The target is a bacterial NIPSNAP domain-containing protein, possibly just one domain of it. The binding site spans helices, strands and loops, and mixes charged and nonpolar side chains.

Target sequence: MIYELREYRIKPGCLQEFVRFMDEELLPFQASKGVTVVGSFTVPQDPSRYVWIRAFANERERERICQAVYGSSEWEERFGPKCDELMEAQGLQVSLLEPTPGSRLQ

The binder is a nanobody, numbered sequentially along its chain rather than by an antibody scheme.

Starting sequence: QVQLQESGGGLVQAGGSLRLSCAASGRDFSLYVMGWFRQAPGKEREFVAAISSSGGRTYDADSVKGRFAISRDNAKNTVYLQMNSLKPEDTAVYYCAAVYEGGNPRKREYFNYWGQGTQVTVSS

Predicted structure:
Amino acid sequence: MIYELREYRIKPGCLQEFVRFMDEELLPFQASKGVTVVGSFTVPQDPSRYVWIRAFANERERERICQAVYGSSEWEERFGPKCDELMEAQGLQVSLLEPTPGSRLQ
Amino acid sequence: QVQLQESGGGLVQAGGSLRLSCAASGRDFSLYVMGWFRQAPGKEREFVAAISSSGGRTYDADSVKGRFAISRDNAKNTVYLQMNSLKPEDTAVYYCAAVYEGGNPRKREYFNYWGQGTQVTVSS
Repeated sequence: MIYELREYRIKPGCLQEFVRFMDEELLPFQASKGVTVVGSFTVPQDPSRYVWIRAFANERERERICQAVYGSSEWEERFGPKCDELMEAQGLQVSLLEPTPGSRLQ
Repeated sequence: QVQLQESGGGLVQAGGSLRLSCAASGRDFSLYVMGWFRQAPGKEREFVAAISSSGGRTYDADSVKGRFAISRDNAKNTVYLQMNSLKPEDTAVYYCAAVYEGGNPRKREYFNYWGQGTQVTVSS
């Protein structure tokens, strides 16, 4: 599997709304397109941070699934605009991760 | 990783038009939000325009609204900035930039990948 660690900065006062939006709307939508949602997290001592991990079977599936997500009318008309509303302008950080031999996630 | 190369800059008279291109090499072009920023001498790099990965949404700075139009061709791995009704204050180095979807594309700190820039000079 290919893993992406995604880190976002959230506008002041918006974390609770953002978590609800992700849990109830955006992550289920990404899953419906074939994304494996590994987990989603906040950082207790930093209310500006949201972190989640998604996975794909391989590079070809990552490209295909991501184009289905971000090329959708749902993304263009609803999910993208909502992210713009709630997230800070600090850069989105995306790290590709590879499992170690002993990882329970393979 | 994506590499970005701008082209199409040059000298143009006020009121004129210019079209900038940004060629991307590497993978994932269709997964990036693409943006244009500019930097005049002695000033900070400022947002000009951005376009969603699918091309369905565009973002413009107030200072260029109605004059500049961003577009993209995912088959050619290229993003464009059409600049019309150019003014001397549009003189700057113009930078192409890229970041993955998921955030606010109006701020330079958001973008992870940058081109080398192309000079645009608008004379009276």

All structures and outcomes here are computed, not measured, so real binding may differ. Each variant is compared with the parent sequence, the best design up to that point.

## Variant 1: E109Y

With E109Y, predicted affinity goes down. In the binder's CDR3, E109 only grazes target A89 and Q90. The tyrosine variant has no reliable pose, and such light contacts do not explain the loss.

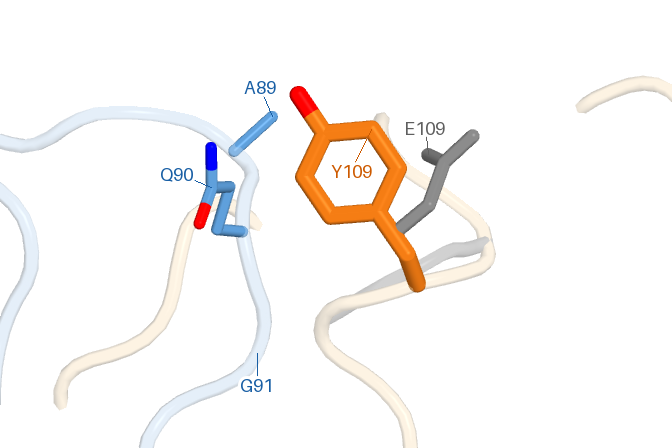
E109Y overlaid on the parent's pose near target A89, Q90 and G91, with the old side chain gray, the new one orange and target residues blue. Dashes in these pictures mark polar contacts in a single prediction; the text follows the consensus of the predictions, so the two can differ.

## Variant 2: S30D and G102S

Modeled together, S30D and G102S appear to impair binding severely. S30 in CDR1 brushes target E63 and Q67, while G102 in CDR3 lies lightly against R6, W75, C83, M87 and L92. Aspartate might repel E63, or serine might crowd a space suited to glycine, but the variant's pose is too uncertain to tell.

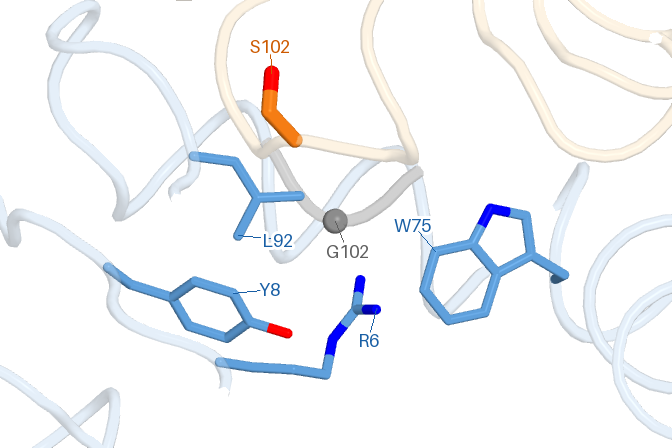
G102S overlaid on the parent's pose near target R6, Y8, W75 and L92.

## Variant 3: F111Y

With F111Y present, the binder's hold is predicted to tighten. Neither ring at this CDR3 position makes a steady target contact, so any benefit from the added hydroxyl is probably indirect. In CDR1, R27 gains packing against target L96, and L31 against E63. F111Y joins the parent sequence.

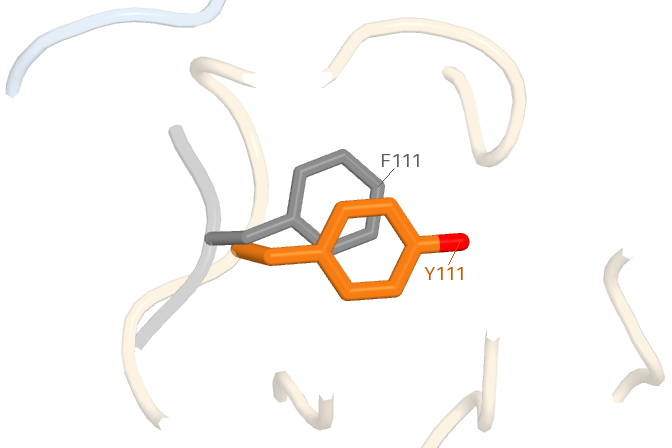
F111Y, with no target residue near enough to be drawn.

## Variant 4: E101V

The E101V variant loses a great deal of predicted affinity. E101 in CDR3 makes a backbone hydrogen bond to target R6 and rests on Y70. Valine keeps both and adds C66. Elsewhere, binder S54 gains a hydrogen bond to Q67, while R27 leaves E59, R62 and L96. The local contacts do not explain so large a drop, though glutamate's charge may matter near the positive R6.

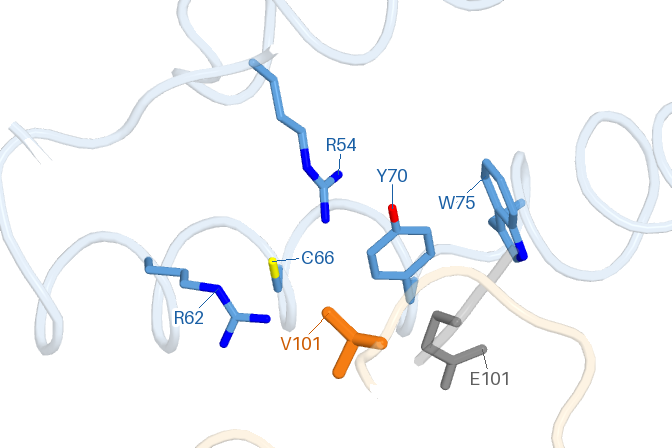
E101V with target R54, R62, C66, Y70 and W75.

## Variant 5: S30F and N112Y

According to the model, S30F with N112Y likely diminishes binding. Binder S30 hydrogen-bonds to target E63, whereas phenylalanine lies against E59 and R62, with a backbone hydrogen bond to R62. In CDR3, position 112 trades a faint touch on L92 and Q93 for one on Q90. The pose shifts and R27 again loses its contacts. Neither swap can be blamed alone.

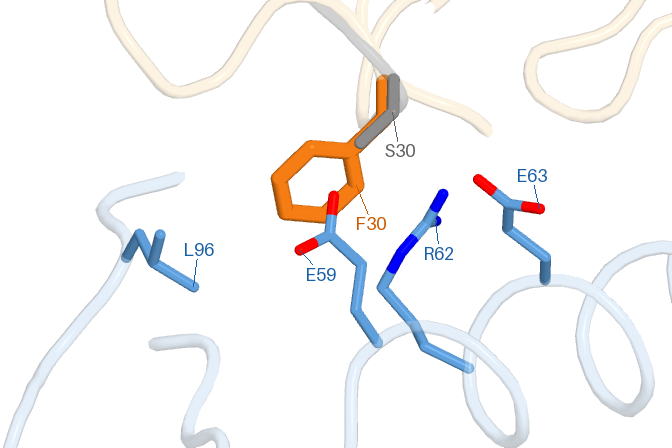
S30F near target E59, R62, E63 and L96, with the old binder overlaid on the new pose.

## Variant 6: Y110W

With Y110W, predicted affinity goes up. Y110 in CDR3 packs against target A89 and L92. Tryptophan keeps these, extends to D84 and M87, and hydrogen-bonds to D84. Its larger ring system, which carries a hydrogen-bond donor, seems to suit this nonpolar patch with an acidic edge.

The pose shifts, bringing binder L31 onto L96, R57 onto G71 and Y100 onto L92. R27 loses its contacts here too, so its salt bridge to E59 appears dispensable. Y110W is carried forward.

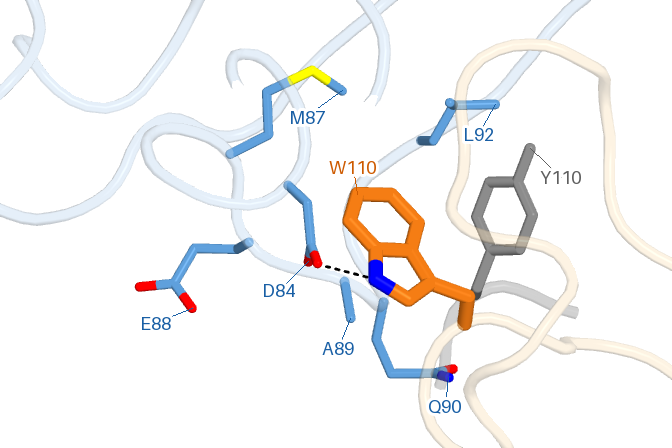
Y110W with target D84, M87, E88, A89, Q90 and L92.

## Variant 7: Y113W

Modeling Y113W appears to leave binding about the same. Y113, at the end of CDR3, just reaches target Q93, and tryptophan finds no steady partner. Binder L31 loses its packing on L96, and N112 its hydrogen bond to Q90, at no clear cost. The parent sequence stays.

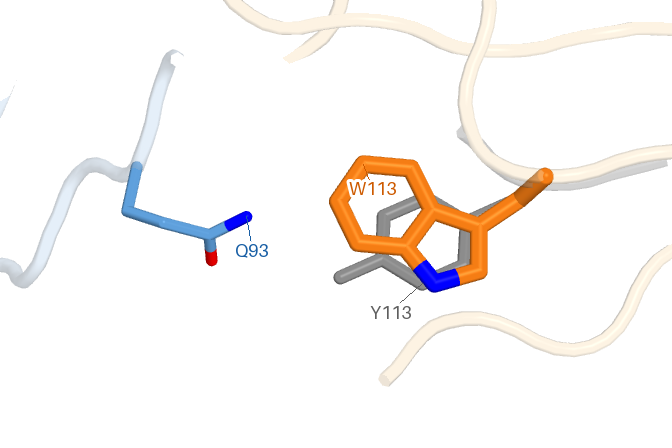
Y113W beside target Q93.

## Variant 8: L31N and K107H

With L31N and K107H present, the binder's hold is expected to loosen. At binder position 31, packing on target L96 gives way to a hydrogen bond to R62. In CDR3, K107 forms a salt bridge with D84, while histidine, shorter and mostly neutral, makes no lasting contact. W110 gains E88, but Y100 leaves Q93 and N112 leaves Q90. Either swap could account for the decline.

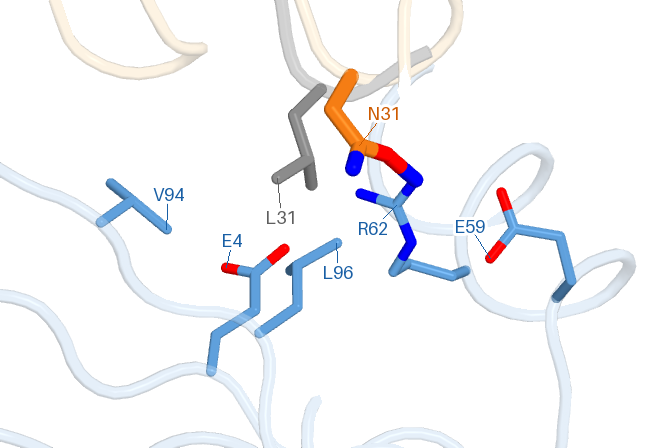
L31N with target E4, E59, R62, V94 and L96.

## Variant 9: Y100K

The Y100K variant loses predicted affinity. Y100 in CDR3 lies across target L92, Q93 and V94 and hydrogen-bonds to the V94 backbone. Lysine preserves the V94 interactions but gives up L92 and Q93. A slim, charged chain probably covers this surface less well than a broad ring.

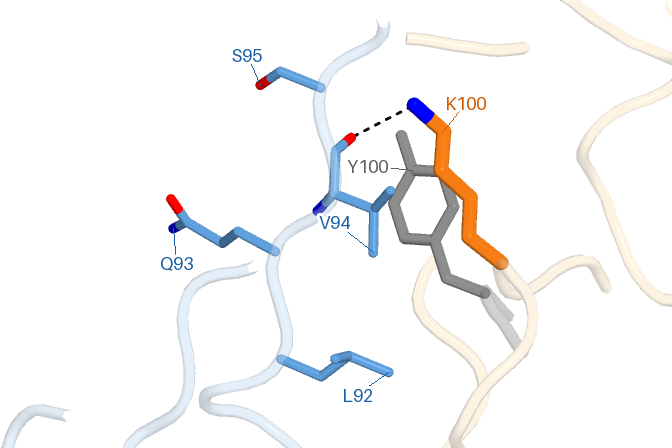
Y100K with target L92, Q93, V94 and S95.

## Variant 10: N112R

By the model's account, N112R likely has little effect on binding. Binder N112 hydrogen-bonds to target Q90, and the longer arginine bonds to Q93 instead. Exchanging one glutamine partner for another looks like an even trade, and the parent keeps N112.

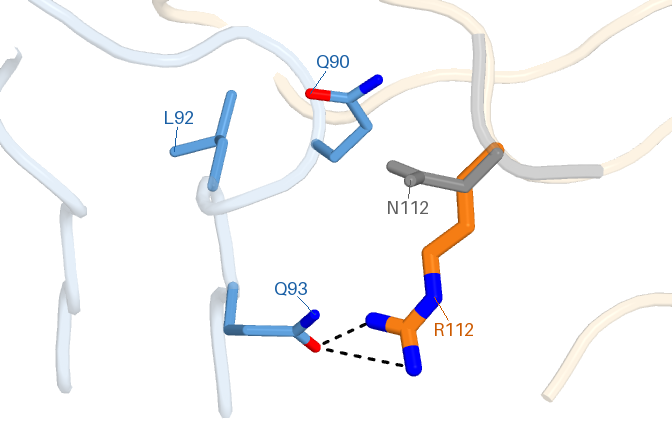
N112R with target Q90, L92 and Q93.

## Variant 11: S30G

With S30G, predicted affinity stays about level. In the current parent, S30 hydrogen-bonds to target R62, which glycine merely skims. That bond seems to contribute little, and the swap is not kept.

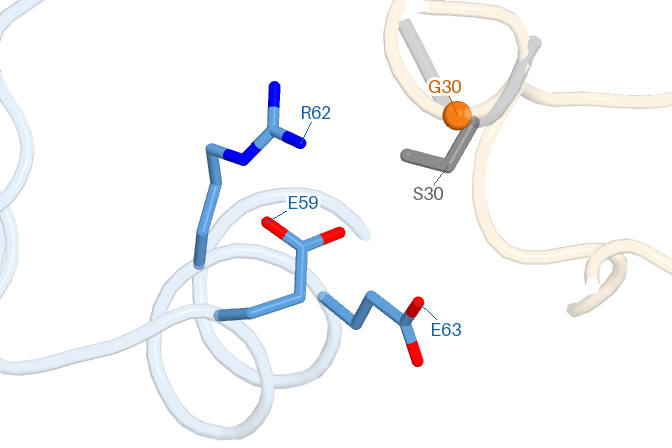
S30G with target E59, R62 and E63.

## Variant 12: S54D

The modeled swap S54D appears to leave binding largely unaffected. S54 in CDR2 is in slight contact with target E63 and Q67, and aspartate packs against E63 despite their like charges. Binder R57 gains packing on Q67 but loses its salt bridge to E76, and N112 redirects its hydrogen bond to the Q90 backbone. Gains and losses may cancel, and the parent is unchanged.

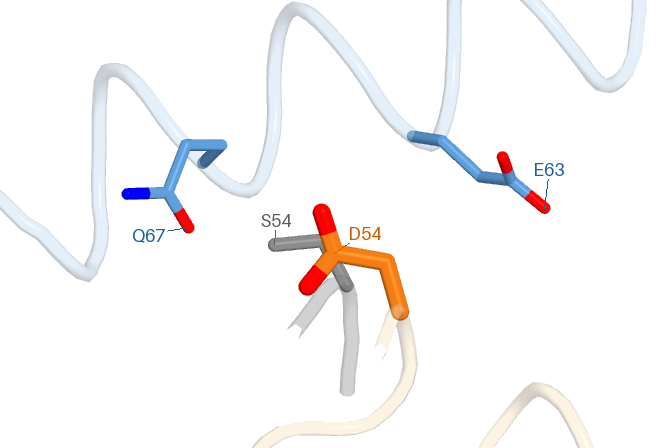
S54D with target E63 and Q67.

## Variant 13: S30R

With S30R present, the binder's hold is predicted to stay much as it is. Arginine replaces serine's hydrogen bond to target R62 with packing and a salt bridge to E59. It also puts a positive charge close to R62, which may offset the attraction. The parent retains serine.

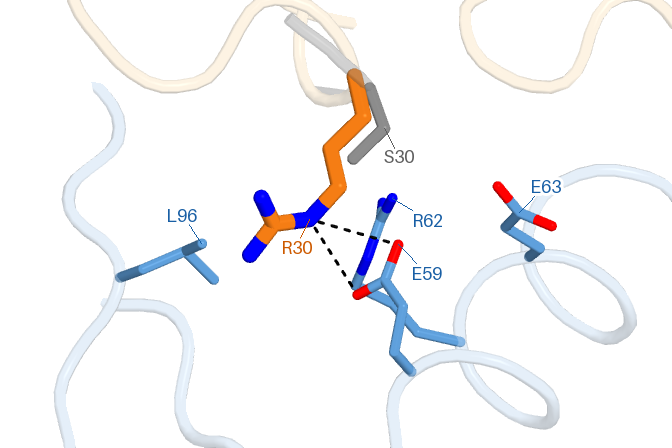
S30R with target E59, R62, E63 and L96.

## Variant 14: E101W

The E101W variant suffers a large loss of predicted affinity. Tryptophan keeps target Y70 and reaches W75, C83, M87 and L92, but the backbone hydrogen bond to R6 disappears. The pose shifts, drawing binder L31 off L96 and Y100 off L92 and Q93. Valine kept the R6 bond and also fared badly, so the likelier common cause is losing glutamate's charge or shape.

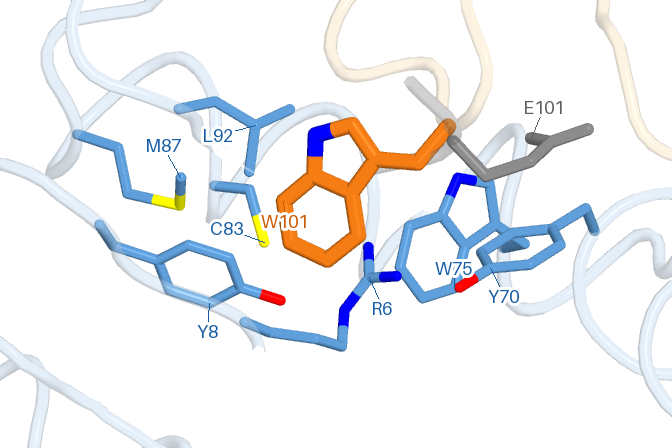
E101W with target R6, Y8, Y70, W75, C83, M87 and L92.

## Variant 15: L31A and Y100R

The model suggests that L31A with Y100R diminishes binding. Alanine gives up leucine's packing on target L96 and hardly reaches R62. Arginine stays on V94 and forms a salt bridge with E4, but loses L92, Q93 and the hydrogen bond to the V94 backbone. Elsewhere, binder S54 gains Q67 and N112 lets go of Q90. The result echoes Y100K, although L31A may share responsibility.

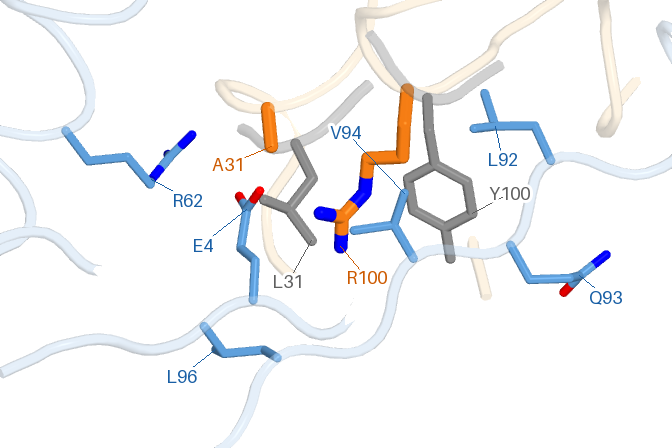
Y100R and L31A with target E4, R62, L92, Q93, V94 and L96.

## Variant 16: S54H and Y111M

With S54H and Y111M, predicted affinity rises. Where binder S54 only brushed the target helix, histidine packs against E63, C66 and Q67 and makes a backbone hydrogen bond to Q67. Y111 by now grazes Q90, and methionine makes a backbone hydrogen bond to it. Binder L31 adds E4 and V94, and W110 adds E88, while K107 loses packing on D84 and N112 its bond to Q90.

Histidine's ring may fill space along the helix, but the credit cannot be divided between the swaps. Both are kept.

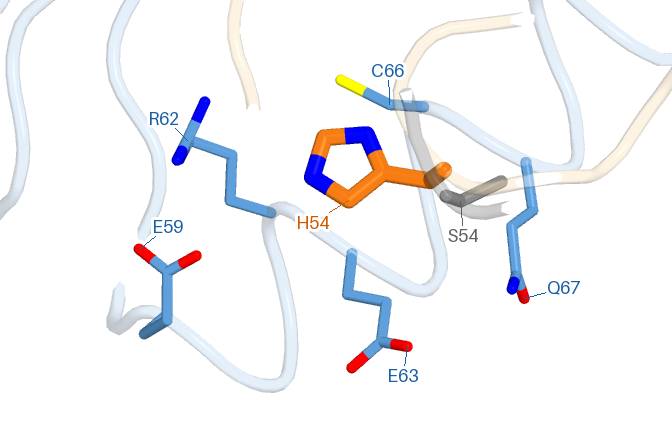
S54H with target E59, R62, E63, C66 and Q67.

## What the target wants

The best design carries S54H, Y110W and F111M, the last reached by way of tyrosine. It has a confidently modeled interface and is predicted to bind far better than the start.

Final sequence: QVQLQESGGGLVQAGGSLRLSCAASGRDFSLYVMGWFRQAPGKEREFVAAISSHGGRTYDADSVKGRFAISRDNAKNTVYLQMNSLKPEDTAVYYCAAVYEGGNPRKREWMNYWGQGTQVTVSS

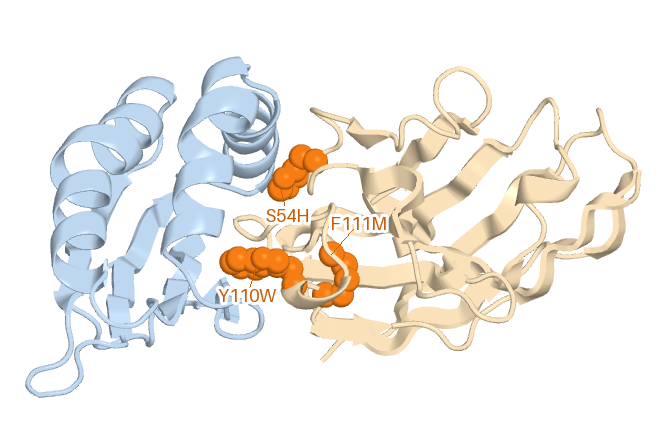
The final complex, with the target pale blue, the binder pale orange and side chains that differ from the start as orange spheres.

The predictions favor an interface carried mainly by CDR3, with glutamate at 101 beside target R6 and Y70, tyrosine at 100 across L92 to V94, and tryptophan at 110 between D84 and A89. Around these, binder R106 pairs with target E76, and N104 and K107 engage D84, though none of them is tested alone.

With less certainty, because the evidence comes from paired swaps, the predictions favor leucine at 31 against target V94 and L96, histidine at 54 along the helix, methionine at 111 and glycine at 102. Position 30 tolerates glycine or arginine, 112 arginine and 113 tryptophan, all without clear gain.

They disfavor hydrophobic replacements for E101, positive chains in place of Y100, and tyrosine at 109. A new salt bridge or extra packing is not enough by itself, and seems most useful when the central CDR3 interactions survive.